# A nanobody against the ribosomal processing cysteine protease Prp

Target, Prp from Eubacteriales: MTKIRFTLKSGQPVSFLMEGHAGAGLSGNDIVCAALSSAAYMAANTITDVMGVRADAAVSDARFSLSLPDDTPREAIQVMEGLRLHFVQLEDQYPASIQLENTEV

Starting nanobody, numbered sequentially along the chain: QVQLVESGGGLVQAGGSLRLSCAASGRTISNYAMGWFRQAPGKEREFVAAISAYRGTTYYADSVKGRFTISRDNAKNTVYLQMNSLKPEDTAVYYCAANALGIFTRDESSYDYWGQGTQVTVSS

Every structure and outcome here is a computational prediction; none was measured in the laboratory.

## CDR2, CDR3 and the helix around Prp's Asp49

Round 1 applies Y54K, T57D and T105F to the starting design, the initial baseline, and predicted affinity decreases sharply. In the baseline, the binder's Tyr54 lies against Prp's Asp49 and Val50, its Thr57 grazes Prp's Arg54, and its Thr105 hydrogen-bonds to the backbone of Prp's Ala57. Phenylalanine cannot supply that side-chain bond, but the variant has no reliable placement, so the cause is uncertain.

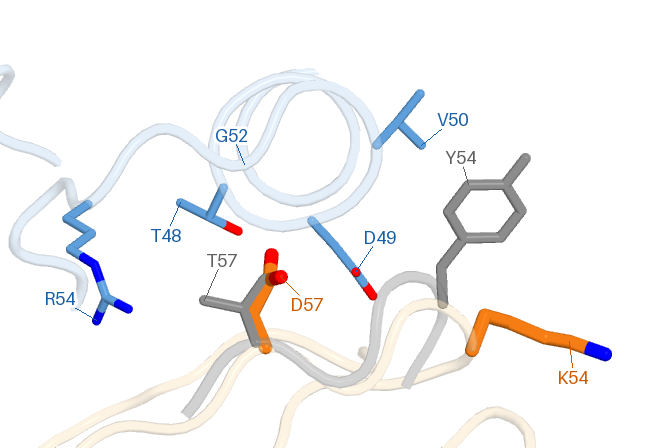
Y54K and T57D, overlaid on the earlier design's pose near Prp's Asp49, Val50 and Arg54, with old side chains gray, new ones orange and target residues blue. Throughout, dashed lines are the polar contacts of just the one model drawn; only those that persist from model to model count as bonds in the text.

Round 2 combines G102N and I103L, and computed binding goes up. Where glycine hardly reached Prp's Asn45, the binder's Asn102 hydrogen-bonds to both Asn45 and Asp49. Its Leu103 keeps isoleucine's contacts with Prp's Tyr41 and Val59 and adds Ala57, Ala58 and Phe64, suggesting a better fit to this greasy patch. The binder's Phe104 also settles against Prp's Thr48. Either substitution could be responsible, and both enter the baseline.

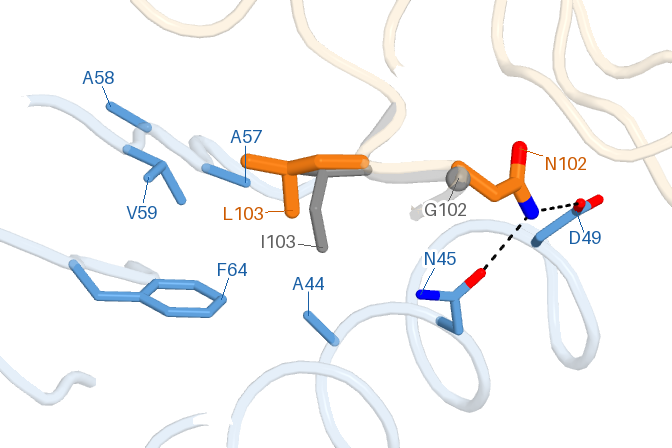
G102N and I103L with Prp's Asn45, Asp49, Val59 and Phe64.

Round 3 brings S52R, Y54W and S109F, for a large predicted loss. The binder's small Ser52 had hydrogen-bonded to Prp's Asp49, with Tyr54 alongside, while its Ser109 only brushed the target. All three replacements are bulkier, so crowding is plausible, though the model cannot settle on a complex.

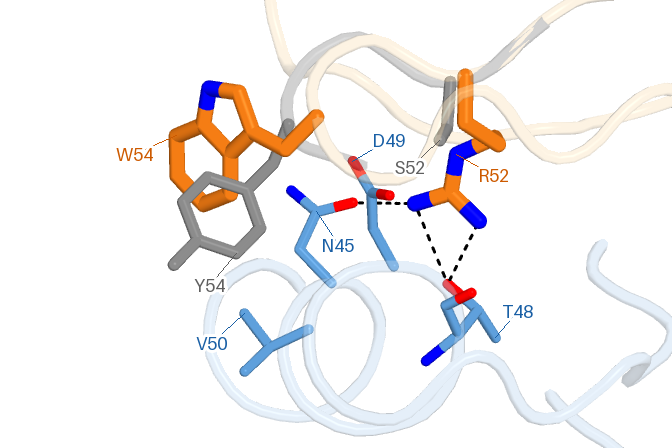
S52R and Y54W near Prp's Thr48, Asp49 and Val50.

Round 4 makes F104L alone, and predicted affinity increases. Leucine rests on Prp's Thr48 just as phenylalanine did, while the binder's Arg55 stops packing against Prp's Val50. The smaller side chain may sit more comfortably on the helix, but the contacts do not explain the gain. Leu104 joins the baseline.

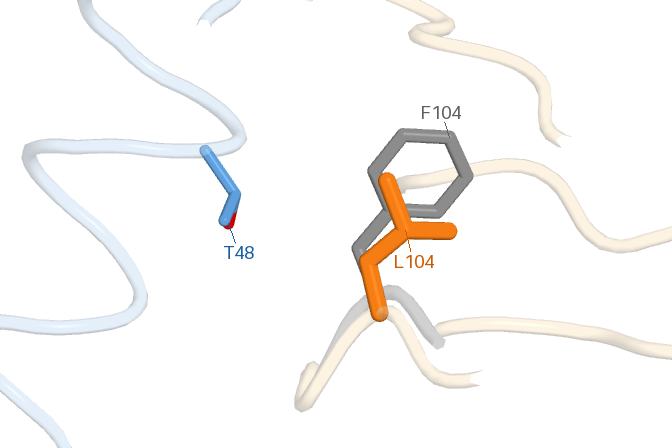
F104L beside Prp's Thr48.

With S52L, G56R and N102Y in round 5, computed binding drops steeply. These replace the binder's Ser52 and Asn102, both hydrogen-bonded to Prp's Asp49, and its Gly56, which sat just within reach of that residue. No dependable pose emerges; larger side chains may leave the carboxylate crowded and short of partners.

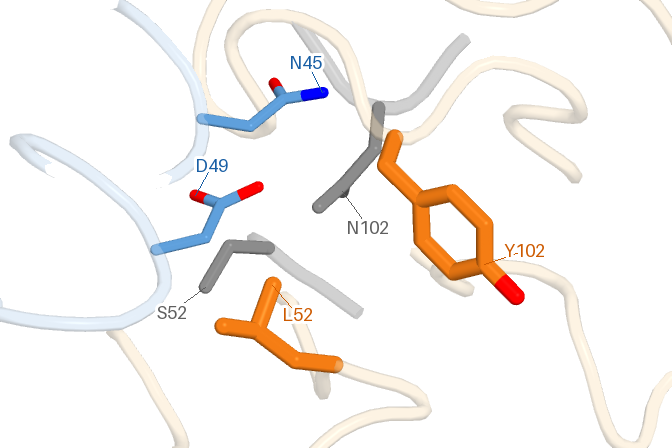
S52L and N102Y near Prp's Asn45 and Asp49.

Round 6 tests A53P alone, which is predicted to be very harmful. The binder's Ala53 donated a backbone hydrogen bond to Prp's Asp49. Proline has no backbone NH to offer and here makes only glancing contact. The binder's Asn102 also loses its bond to Prp's Asn45, so in this setting the disturbance seems to extend into CDR3.

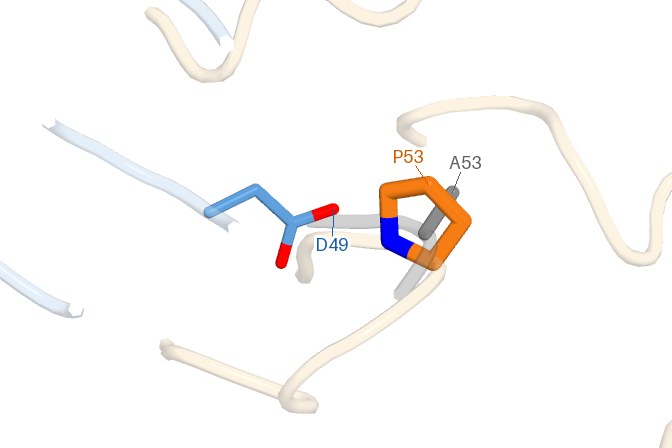
A53P beside Prp's Asp49.

In round 7, R55Q, N102K and R106Q leave predicted affinity far lower. The binder's Arg55 had lain along Prp's Asp49, Met51 and Gly52 and bonded to the backbone of Val50, an arrangement that suits a positive charge at a helix's C-terminal end. Losing that, or Asn102's hydrogen bonds, may matter more than changing the binder's Arg106, which had no stable contact. The variant's pose is too uncertain to tell.

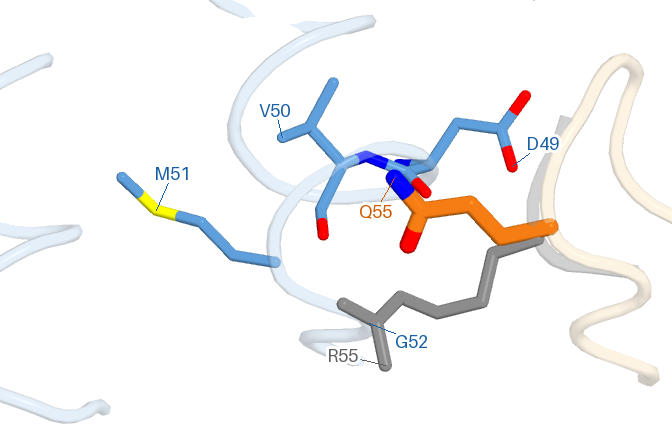
R55Q, overlaid on the earlier design's pose near Prp's Asp49, Val50, Met51 and Gly52.

## The helix and its neighboring strand

Round 8 introduces T58S, N102L and S110Y, and the predicted loss is large. The binder's Thr58 bonded to Prp's Arg54 through its backbone, which serine could also do. Leucine, however, cannot reproduce Asn102's side-chain bonds, and tyrosine may be too long to replace Ser110 against the backbone of Prp's Val59. Without a trustworthy pose, these remain inferences.

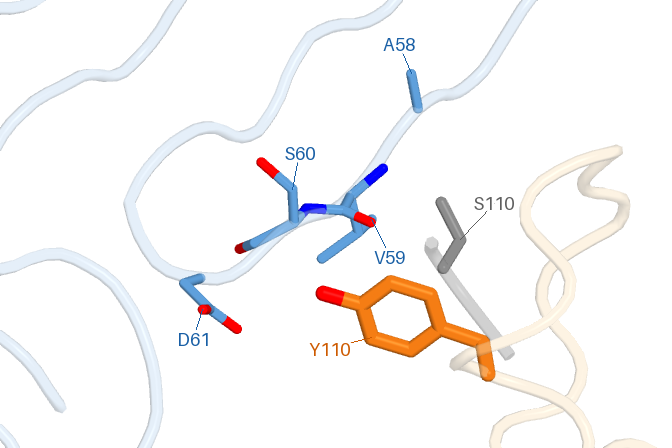
S110Y near Prp's Ala58, Val59 and Ser60.

Round 9 pairs Y54L with N102D, and computed binding goes down heavily. The binder's Leu54 retains the backbone bond to Prp's Asp49 but lacks tyrosine's packing. Its Asp102 trades asparagine's hydrogen bonds for a negative charge beside Asp49, and its Ala53 loses its bond to that residue too. Repulsion between carboxylates is a likely contributor.

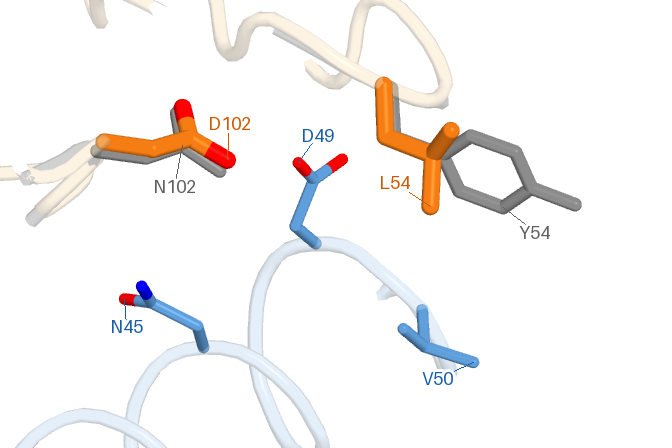
Y54L and N102D with Prp's Asn45, Asp49 and Val50.

Round 10 tries R55V, L103M and R106K, and predicted affinity falls a long way. Valine lacks the reach and charge of the binder's Arg55 at the helix end, and flexible methionine may fit less well than Leu103 among Prp's Tyr41, Val59 and Phe64. The binder's Arg106 had no lasting partner. The variant cannot be placed with confidence, leaving the cause open.

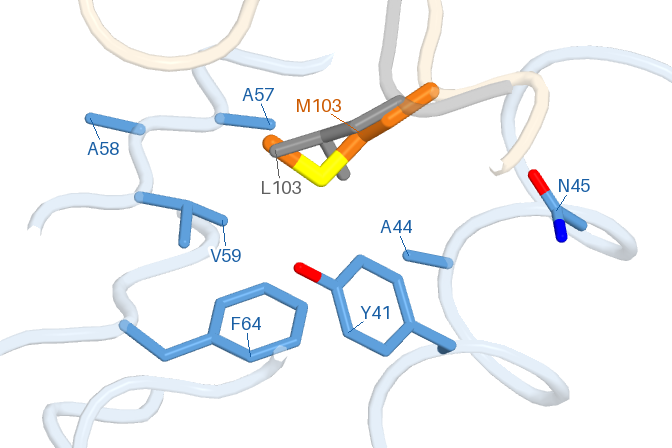
L103M near Prp's Tyr41, Ala57, Val59 and Phe64.

Round 11 combines A53P, Y54L and N102G, giving a predicted gain. The binder's Pro53 gives up alanine's hydrogen bond but now packs against Prp's Asp49. Its Leu54 keeps the backbone bond to Asp49 and leans on Prp's Val50. Gly102 surrenders asparagine's bonds, and Leu103 loses touch with Prp's Ala58.

Proline alone was predicted to be very harmful, so context matters: leucine or glycine may let it settle differently, although the contacts do not establish how. All three are carried forward.

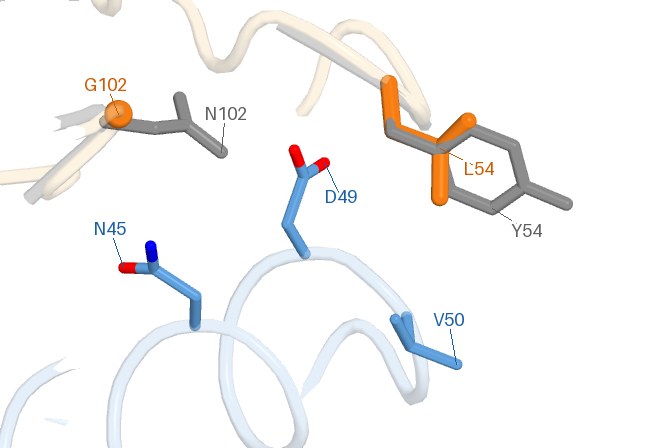
Y54L and N102G with Prp's Asn45, Asp49 and Val50.

After T58S, L101H and D107Y in round 12, predicted affinity is higher. The binder's Ser58 keeps the backbone bond to Prp's Arg54, and its His101 preserves leucine's contacts with Prp's Tyr41 and Asn45. Whereas Asp107 only packed on Prp's Ala58, Tyr107 covers the strand from Asp56 to Ala58 and hydrogen-bonds to Asp56.

The binder's Arg106 also forms a salt bridge with Asp56 and its Leu104 regains contact with Prp's Thr48, while its Arg55 drops a bond to Asp49's backbone. Exchanging a negative charge for a broad ring near an acidic residue plausibly helps, but is not tested separately. The trio enters the baseline.

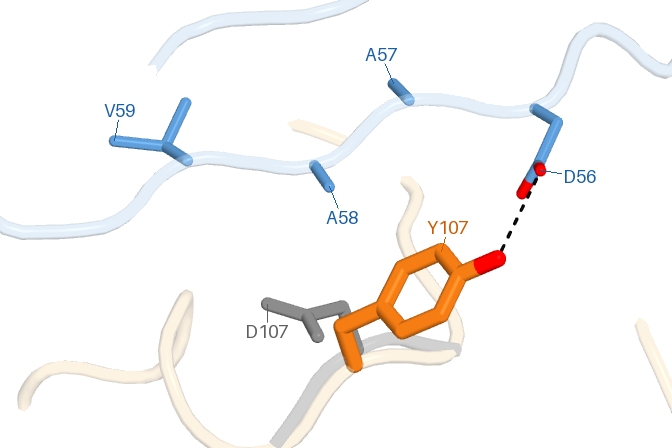
D107Y along Prp's Asp56, Ala57, Ala58 and Val59.

Round 13 makes S52R, R55H and Y107T, which together are predicted to be strongly harmful. The binder's Ser52 had bonded to Prp's Asp49, its Arg55 to the backbone of Val50 and Met51, and its Tyr107 to Asp56. Disturbing both helix and strand contacts may be too much, and no convincing complex is found.

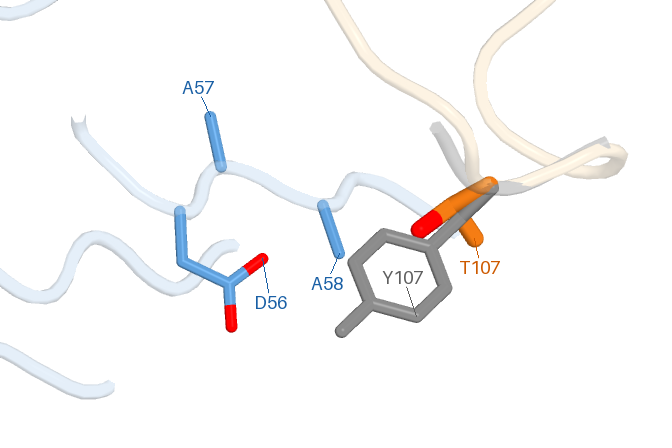
Y107T near Prp's Asp56, Ala57 and Ala58.

For R55Y and S110Y in round 14, computed binding is much lower. Tyrosine lacks the charge that the binder's Arg55 brought to the helix end, and it may disrupt the close backbone pairing of Ser110 with Prp's Val59. The pose is unresolved, so neither can be singled out.

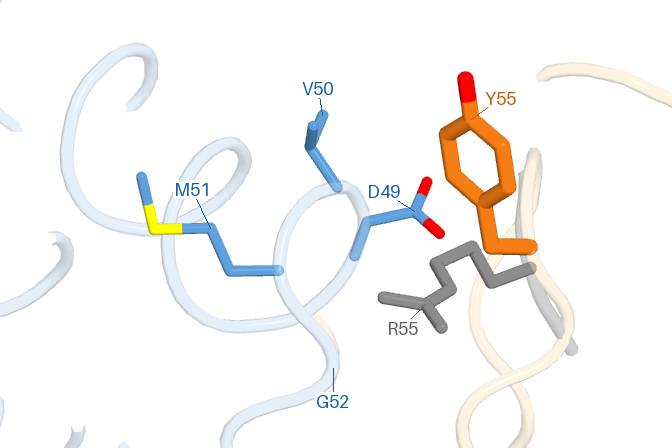
R55Y near Prp's Asp49, Val50, Met51 and Gly52.

Round 15 applies T57P, Y107V and S109T, and predicted affinity decreases greatly. The binder's Pro57 packs on Prp's Asp49 instead of bonding, as threonine did, to the backbone of Thr48. Its Val107 touches only Prp's Ala58, and its Thr109 loses serine's bond to the backbone of Prp's Val59. The nanobody shifts, and its Ser52, Pro53 and Leu54 all lose interactions with Asp49, which probably compounds the damage.

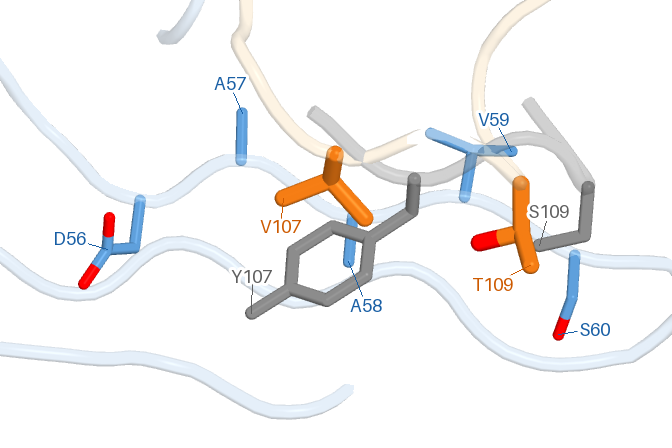
Y107V and S109T along Prp's strand from Asp56 to Ser60.

Round 16 tests R106K alone, and it is predicted to be harmless, with essentially no change. Lysine only skims Prp's Asp56, where arginine made a salt bridge, and the binder's Pro53 stops packing on Prp's Asp49. The bridge therefore seems to contribute little. The baseline keeps arginine.

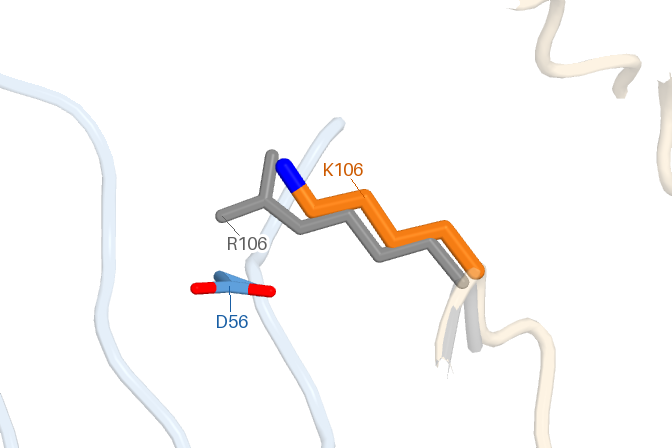
R106K beside Prp's Asp56.

## The whole interface

The best design comes from round 12 and carries A53P, Y54L, T58S, L101H, I103L, F104L and D107Y. Its predicted affinity is far higher than the starting design's, and its interface is modelled with confidence.

Final sequence: QVQLVESGGGLVQAGGSLRLSCAASGRTISNYAMGWFRQAPGKEREFVAAISPLRGTSYYADSVKGRFTISRDNAKNTVYLQMNSLKPEDTAVYYCAANAHGLLTRYESSYDYWGQGTQVTVSS

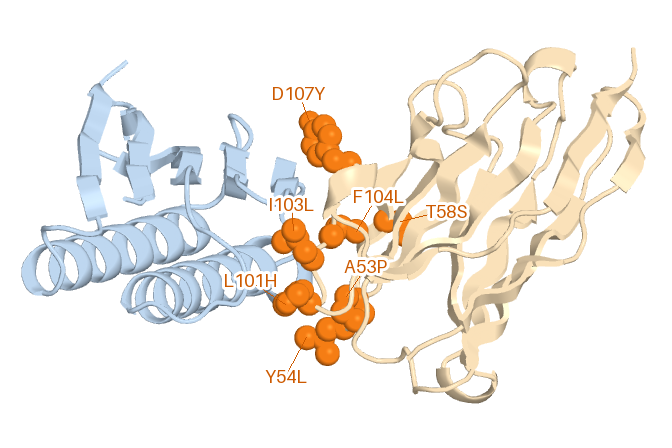
The final complex, with Prp pale blue, the nanobody pale orange and side chains that differ from the start as orange spheres.

At Prp's Asp49 and the adjoining helix end, the predictions favor a CDR2 with a small hydrogen-bonding Ser52, a free backbone NH at 54, a long, positive Arg55 and a hydroxyl at 57. The binder's Ser58 and Tyr59 hold the following loop at Prp's Arg54 and Ala55. Pro53 is favored only in the company of Leu54 and Gly102.

In CDR3, they favor leucine at 103 against Prp's Tyr41 and Val59, leucine over phenylalanine at 104 against Thr48, and tyrosine at 107 along Asp56 to Ala58. The binder's Thr105, Ser109 and Ser110 supply compact hydrogen-bonding partners for the strand's backbone. Position 101 accommodates leucine or histidine, and 106 arginine or lysine.

The predictions argue against bulk at binder positions 52 and 110, replacing Arg55, shrinking Tyr107, and putting a large or acidic residue at 102, next to Prp's Asp49. Each of these was tried only alongside other substitutions, so they are cautions rather than firm rules.